# Editing a minibinder against a Micromonospora PH domain-containing protein

The target is a PH domain-containing protein from Micromonospora, possibly one domain of it.

Target sequence: MRATNPTTRNRWLASLSVAAATVAGLAVPQQAQAAAGDVSYVLNHTNVRVCGSVRQIQCPDGLGANGVKGSVVGDQWDRTWCWRDGEWAGEPSTNRWFKITANTTAGWKTGWVSAAQVPIQAFVPWCSSWN

Starting binder sequence: NEQKKEFAKYKEIFKKARDELGEAAAKRGGFSKEDKKLAKEINKKQSKVQKAFKPLTEEEEKKKQ

Computed backbone of the complex, before any changes:
Amino acid sequence: MRATNPTTRNRWLASLSVAAATVAGLAVPQQAQAAAGDVSYVLNHTNVRVCGSVRQIQCPDGLGANGVKGSVVGDQWDRTWCWRDGEWAGEPSTNRWFKITANTTAGWKTGWVSAAQVPIQAFVPWCSSWN
Amino acid sequence: NEQKKEFAKYKEIFKKARDELGEAAAKRGGFSKEDKKLAKEINKKQSKVQKAFKPLTEEEEKKKQ
């Protein structure tokens, strides 16, 4: 039970550093949490868009958006700012969208991704606009 | 106020659940079928709670600006 010694575990075992027997395996990637705040797991190839729509046309604000700012490169944990419901998309279908900042084919971009492409979603506040 | 404290309490609960799931997947080198199912359930519950705090969330956003 000297489980606190680092050599007994893989790199995350710090979860055991706590007698948090009630929450077995509680381990937070310390770096991701500290650096990014709220993060969501976003799938490779997810399109980061100007607003919550799969058509390249209309944000509700009338911005004539082109749609895709870039595609997520590799599965990644991305800083997530807020949520907003928009167009229904994905399989299974959802109208939930998240504003994230992600490494994409066009560099780092902040924009909107369908919740259907976000298997682990951050608990974040509502956004009052797509901007 | 009490609404803000309640929002923060739920945020912590869901963060712990999400982090635990992420750690389990990392140990395994990927997400299992059970992990994906659990993630969907967590996301569903989280979505409902987020909607319930929508007006408070909007006010908090304004305070940041």
């Amino acid at each position: 039970m000297r489980a606190t010694n680092p050599t007994t575990r893989n790199r995350w075992l710090a979860s055991l550093s706590v007698a948090a027997a009630t929450v077995a395996g509680l381990a937070v990637p310390q770096q991701a949490q500290a650096a990014a705040g709220d993060v969501s797991y976003v799938l490779n190839h997810t399109n980061v868009r100007v607003c919550g729509s799969v058509r390249q046309i209309q944000c509700p604000d009338g911005l004539g958006a082109n749609g895709v700012k870039g595609s997520v490169v590799g599965d990644q944990w991305d800083r997530t700012w807020c949520w907003r419901d928009g167009e229904w998309a994905g399989e299974p279908s959802t109208n939930r969208w998240f504003k994230i900042t992600a490494n994409t084919t066009a560099g780092w971009k902040t924009g909107w991704v369908s919740a259907a492409q976000v298997p682990i979603q951050a608990f974040v506040p509502w956004c009052s606009s797509w901007n | 106020n009490e609404q803000k404290k309640e929002f923060a309490k739920y945020k912590e609960i869901f963060k712990k659940a999400r982090d635990e799931l992420g750690e389990a997947a990392a140990k395994r080198g990927g997400f299992s079928k059970e992990d994906k199912k659990l993630a969907k359930e967590i996301n569903k519950k989280q979505s409902k709670v987020q909607k319930a705090f929508k007006p408070l969330t909007e006010e908090e956003e304004k305070k940041k600006q």

All structures and binding outcomes here are computed predictions, not measurements.

## Q to K at position 46

Binder Q46, in helix 2, hydrogen bonds to the backbone of target Q121 and A122 and rests against F123. One would expect the K variant to bind far more weakly than the parent sequence, here the starting binder, so it is dropped.

The binder shifts. K46 still touches these residues and bonds to target Q121, and binder R18 reaches the backbone of target G37, but the backbone bonds at position 46 disappear. Lysine probably cannot replace an amide that both donates and accepts hydrogen bonds.

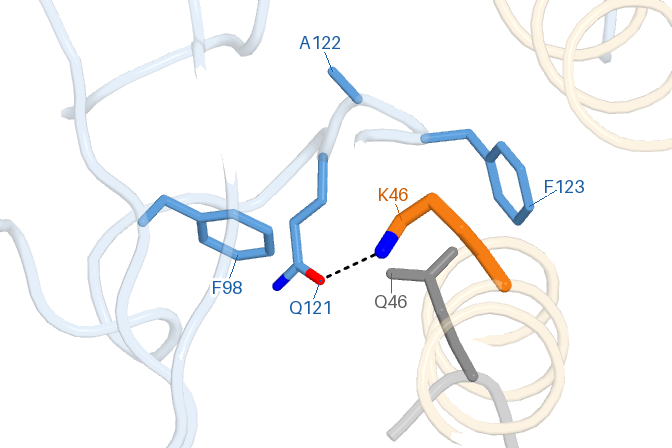
Q to K at position 46, with the old side chain gray, the new one orange and target F98, Q121, A122 and F123 blue. In every panel, a dashed line is a polar contact in that particular model; the text goes by what most predictions agree on, which may be fewer bonds.

## A to H at position 39 and S to P at position 47

In helix 2, binder A39 grazes target P119, and binder S47 hydrogen bonds to target R96. With both edits, binding would probably be severely compromised, and the parent sequence stays.

H39 meets target I120, while P47 touches target R96 without the bond. The shifted binder gains a salt bridge from K51 to target D85, but its N43 loses the backbone bond to target Q121. Proline may distort the helix, though neither edit is tested alone.

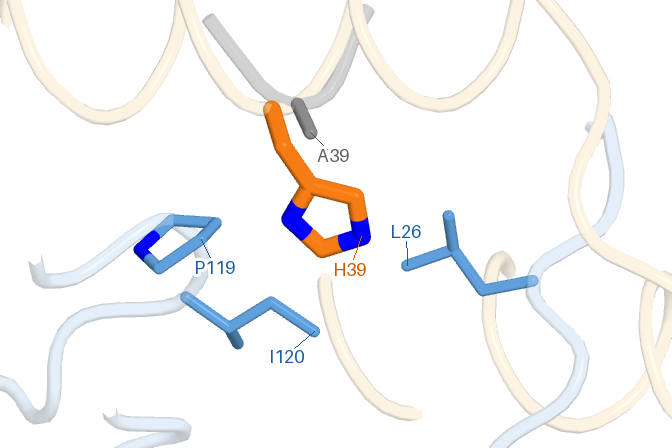
A to H at position 39 near target L26, P119 and I120, with the old binder overlaid on the new pose.

## R to Y at position 18 and N to T at position 43

Binder R18, in helix 1, bonds to the backbone of target V39 and lies against I120. Binder N43, in helix 2, bonds to the backbone of target P119 and Q121. This variant is one to drop, with much worse predicted binding.

The binder cannot be placed reliably, so its new contacts are unknown. Threonine may be too short to make the asparagine's bonds, and the tyrosine could also contribute.

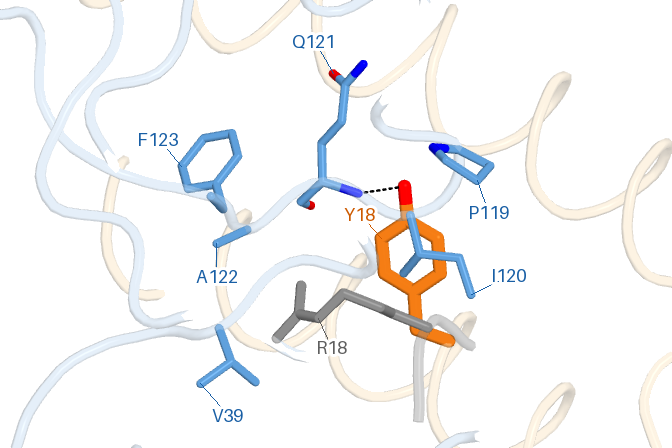
R to Y at position 18, with target V39 and P119 through F123.

## E to A at position 23

Binder E23, in helix 1, only brushes target W12 and S15. The predicted effect of alanine is about neutral, and the edit is not kept.

The pose moves, and A23 has no lasting target contact. The glutamate seems to contribute little to the interface.

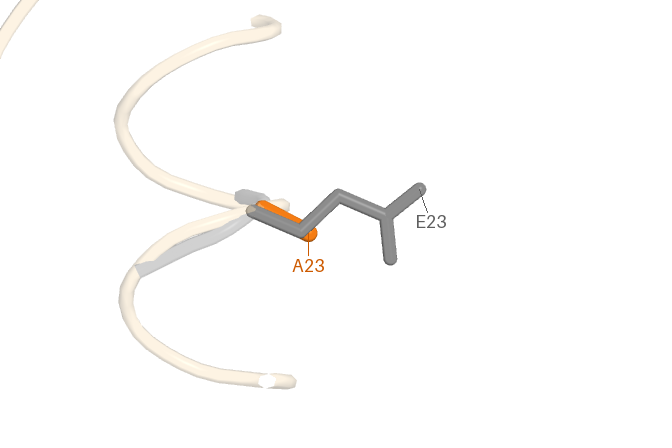
E to A at position 23, with the old binder overlaid on the new pose and no target residue close enough to draw.

## E to V at position 58

Binder E58, in helix 2, leans on target W126. Given valine, binding is expected to be essentially unaltered, so the parent sequence stands.

V58 loses that contact, but in the shifted pose binder P55 meets target W126 and binder F7 reaches target V124. These gains may offset the loss.

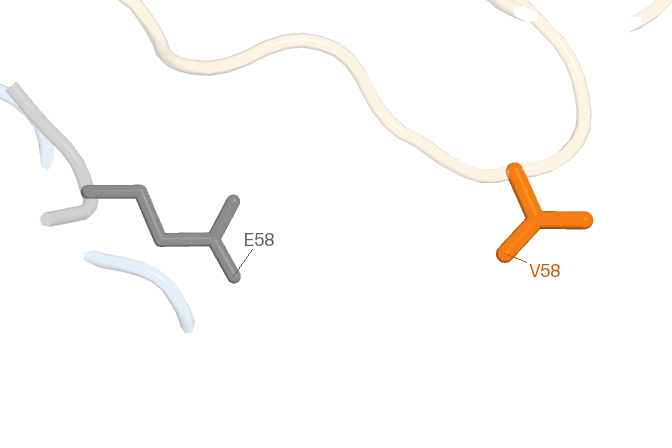
E to V at position 58, with the old binder overlaid on the new pose and no target residue within drawing range.

## T to E at position 57

Binder T57, in helix 2, sits against target P125 and W126. In the computed evaluation, glutamate helps binding, and this variant becomes the parent sequence.

E57 keeps both contacts and adds a hydrogen bond to the backbone of target W126. As the pose adjusts, binder Q50 gains a bond to target R96. The longer side chain probably brings its carboxylate to a backbone NH that threonine cannot reach.

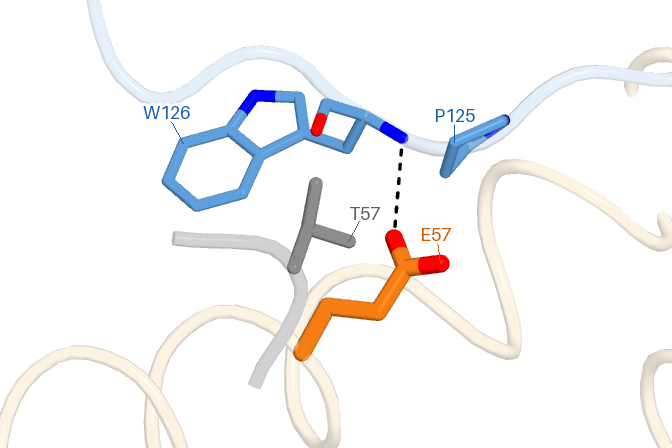
T to E at position 57, beside target P125 and W126.

## F to T at position 14 and E to P at position 23

In helix 1, binder F14 packs against target F123, and binder E23 now skims target L16. One would expect this variant to bind far more weakly than the parent sequence, and it is set aside.

No dependable pose emerges. Threonine removes an aromatic partner of target F123, and proline may disturb the helix where alanine is tolerated. Either could explain the loss.

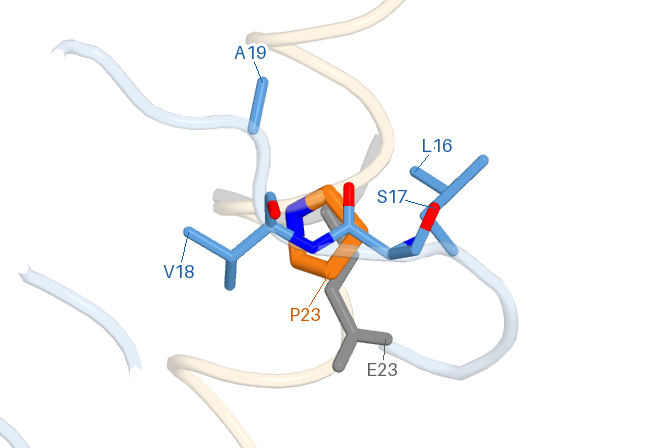
E to P at position 23 near target L16 through A19, with the variant overlaid on the earlier pose.

## F to W at position 7 and K to N at position 45

Binder F7, in helix 1, covers target F123, V124 and P125, while binder K45, in helix 2, has no stable target contact. With these edits, binding would probably improve, and both enter the parent sequence.

W7 covers the same residues, and N45 lightly touches target W12. The pose shifts, and binder Q46 loses its bond to target A122. The larger ring may fill the hydrophobic patch better, although the paired edits leave the credit uncertain.

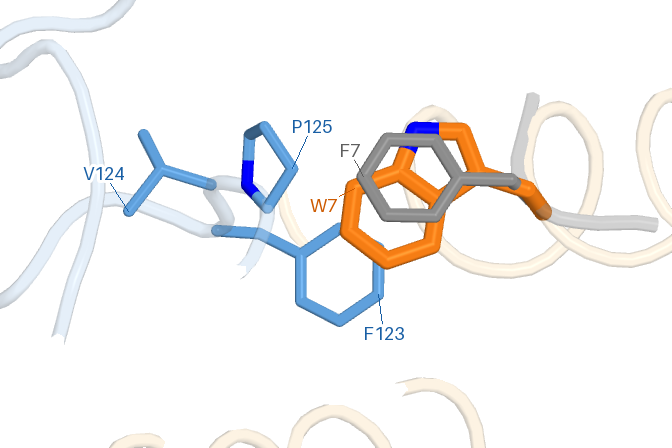
F to W at position 7 against target F123, V124 and P125, with the old binder overlaid on the new pose.

## F to Y at position 14 and K to Y at position 51

Binder F14 now contacts target W12 and F123. Binder K51, in helix 2, lies near the like charge of target R96. The variant is a discard, predicted to bind far worse.

Its placement is too uncertain for contacts to explain the result. Removing a possible charge repulsion evidently is not enough. The bulky ring at position 51 may fit poorly, alone or together with the added hydroxyl at position 14.

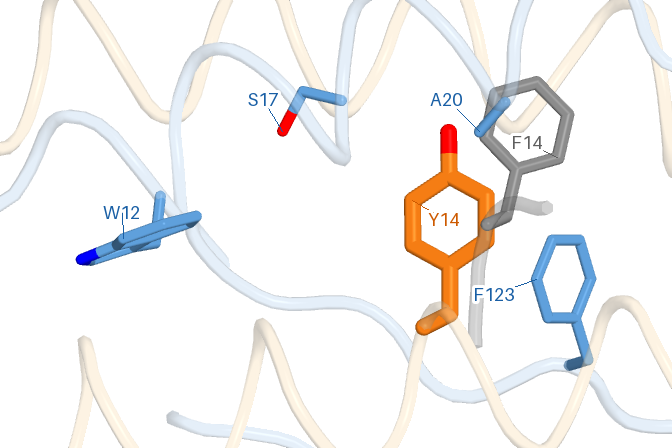
F to Y at position 14, with target W12, S17, A20 and F123.

## G to V at position 22 and L to K at position 38

Binder G22, in helix 1, makes no consistent target contact, and binder L38, in helix 2, touches target A19. The predicted effect on binding is favorable, and both edits are carried forward.

V22 packs against target W77, while K38 has no steady partner. In the shifted pose, binder K15 and R18 reach target G37, and binder K36 meets target W12. Valine plausibly supplies hydrophobic surface that glycine lacks, but its share of the gain is not isolated.

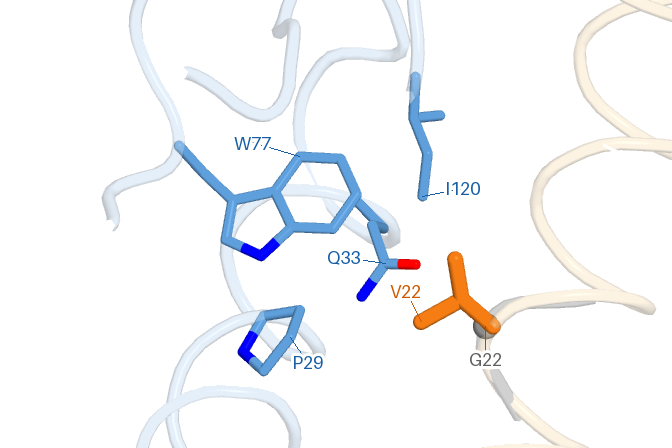
G to V at position 22 near target P29, Q33, W77 and I120, with the old binder overlaid on the new pose.

## Q to W at position 50

Binder Q50, in helix 2, touches target W83 and F123 and hydrogen bonds to target R96 and the V124 backbone. Given tryptophan, binding is expected to be greatly diminished, so glutamine stays.

The prediction settles on no trustworthy pose. The large ring probably crowds this site and cannot reproduce the amide's bonds.

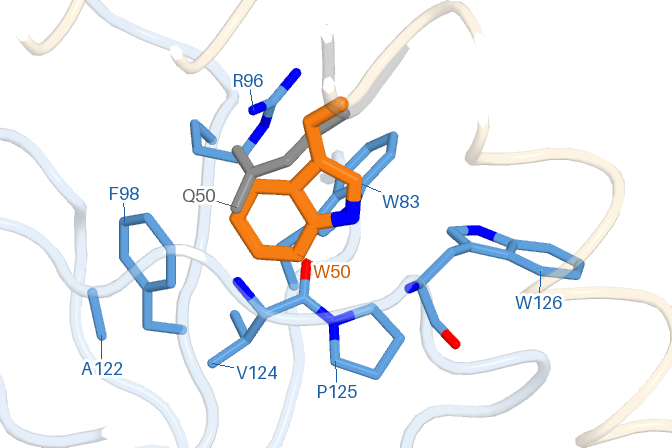
Q to W at position 50 among target W83, R96, F98 and V124, with the variant overlaid on the earlier pose.

## V to M at position 49 and K to Q at position 51

In helix 2, binder V49 contacts target F123, and binder K51 grazes target W83, D85 and R96. As modelled, the pair neither helps nor hurts binding appreciably, and the parent sequence is unchanged.

M49 stays on target F123, and Q51 hydrogen bonds to target R96. Losses elsewhere, including the bond from binder R18 to target G37 and the contact of binder E61 with target S128, may cancel any benefit.

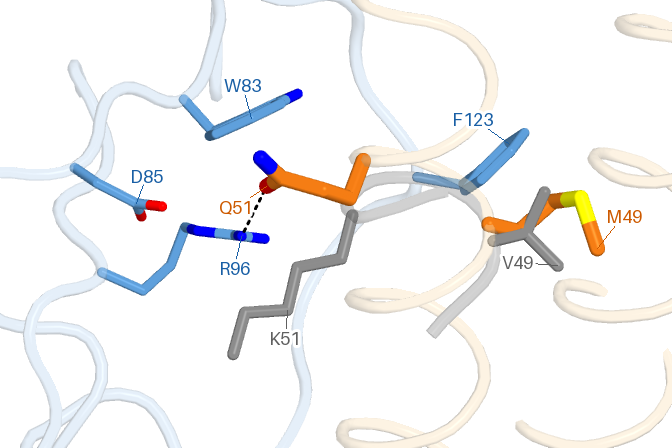
V to M at position 49 and K to Q at position 51, with target W83, D85, R96 and F123.

## N to F at position 43

Binder N43 rests on target Q121 and bonds to the backbone there and at P119. One would expect the F variant to bind much more weakly than the parent sequence, and it is rejected.

There is no reliable pose to inspect. A phenyl ring cannot make these hydrogen bonds, which suggests that the site needs a small amide. The earlier variant containing T43 fits that reading.

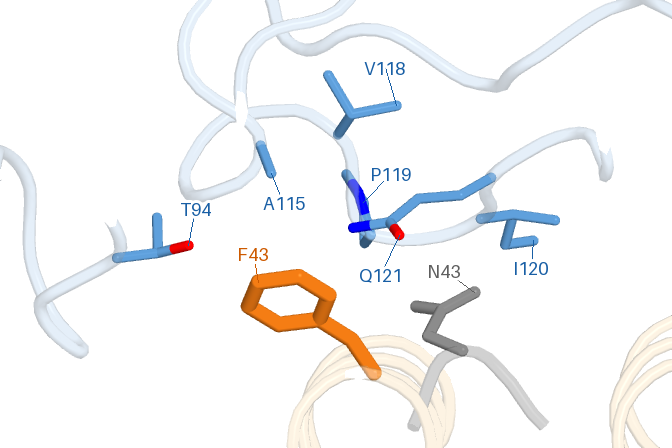
N to F at position 43, near target V118, P119, I120 and Q121.

## E to N at position 58 and E to K at position 61

Late in helix 2, binder E58 touches target W126, and binder E61 touches target S128. With both edits, binding would probably be compromised, so the glutamates remain.

Neither new residue holds a target contact. Binder E57 also leaves target P125, and binder Q50 loses its bond to target R96. Valine at position 58 is neutral in an earlier parent sequence, so position 61 or the combination is the likelier cause.

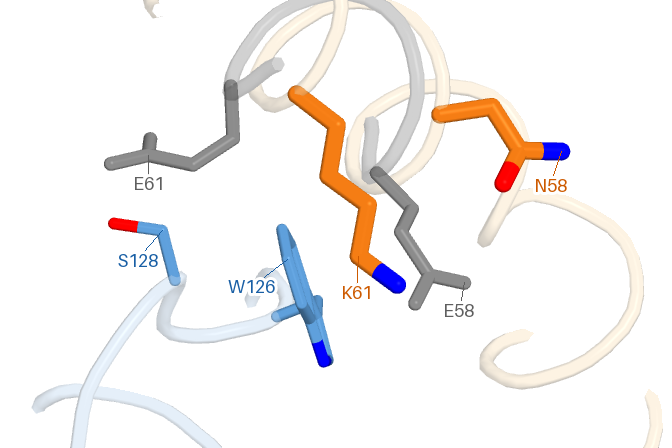
E to N at position 58 and E to K at position 61, with target W126 and S128.

## F to Y at position 14 and R to Q at position 18

Binder F14 lies on target F123, while binder R18 touches target I120 and bonds to the G37 backbone. The variant brings no real predicted gain or loss and is not adopted.

Y14 keeps the contact with target F123. Q18 stays on target I120 and bonds to the Q121 backbone instead, as the shifted binder trades several other contacts. Tyrosine at position 14 thus appears tolerable in this setting, perhaps because it preserves the ring.

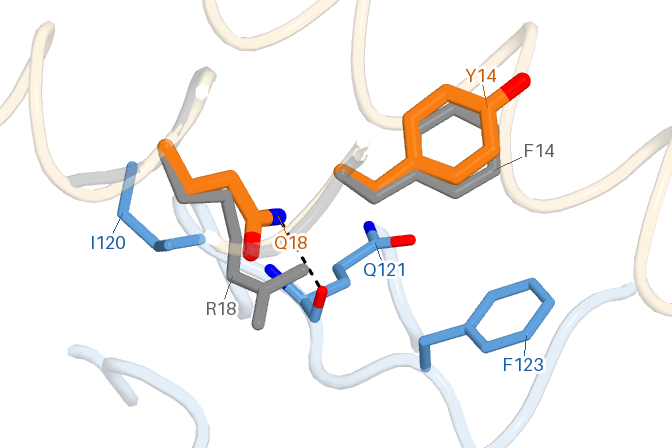
F to Y at position 14 and R to Q at position 18 near target I120, Q121 and F123, with the old binder overlaid on the new pose.

## Q to Y at position 46

Binder Q46 bonds to the backbone of target Q121 and packs against F123. The predicted effect of tyrosine is strongly unfavorable, and the parent sequence is retained.

The binder's position becomes uncertain. As with lysine, losing the amide's fit to the target backbone is a likely cause.

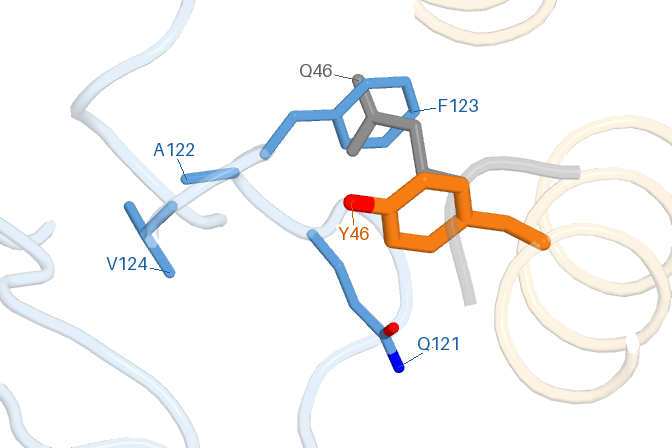
Q to Y at position 46, beside target Q121 through V124.

## F to V at position 14 and Q to W at position 46

Binder F14 and Q46 meet target F123 from different helices, and the glutamine also bonds to target Q121. Given both edits, binding is expected to be sharply diminished, and neither is kept.

No convincing pose is found. The variant removes both an aromatic contact and a backbone-binding amide, and either loss might suffice.

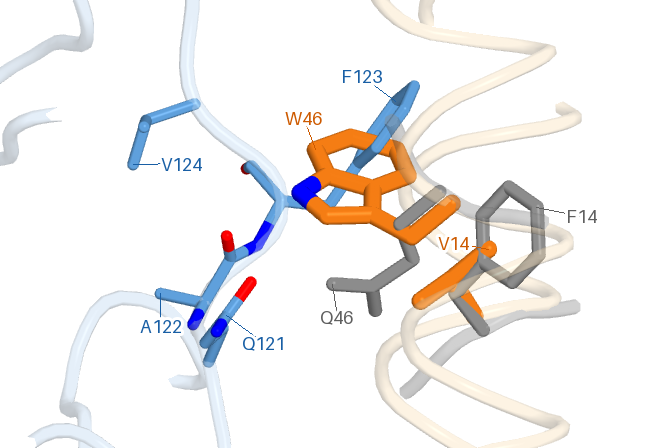
F to V at position 14 and Q to W at position 46 near target Q121 through V124, with the variant overlaid on the earlier pose.

## The resulting binder and what the target favors

The best design carries F to W at position 7, G to V at position 22, L to K at position 38, K to N at position 45 and T to E at position 57. It is predicted to bind far better than the starting binder, with a confidently modelled interface.

Final binder sequence: NEQKKEWAKYKEIFKKARDELVEAAAKRGGFSKEDKKKAKEINKNQSKVQKAFKPLEEEEEKKKQ

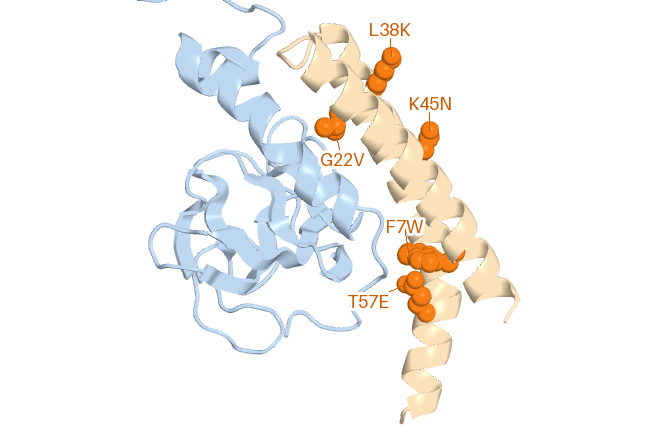
The whole final complex, with the target pale blue, the binder pale orange and side chains that differ from the start as orange spheres.

The predictions favor a binder that surrounds target F123 and hydrogen bonds to the loop backbone from target P119 to W126. Binder W7, Y10, F14 and V49 provide the hydrophobic cover, with an aromatic ring apparently preferred at position 14. Binder K11 adds a salt bridge to target D38, and binder V22 adds a nonpolar contact with target W77.

Along helix 2, the predictions favor the amides N43, Q46 and Q50 for bonding to the target backbone, plus glutamate at position 57, the only gain traced to a single edit. They disfavor aromatic replacements for those amides, lysine at position 46, and the pairing of N58 with K61. Helix prolines and small residues at position 14 also look risky, though they appear only in paired edits. Binder positions 18, 23, 49, 51 and 58 tolerate some substitutions without a predicted gain.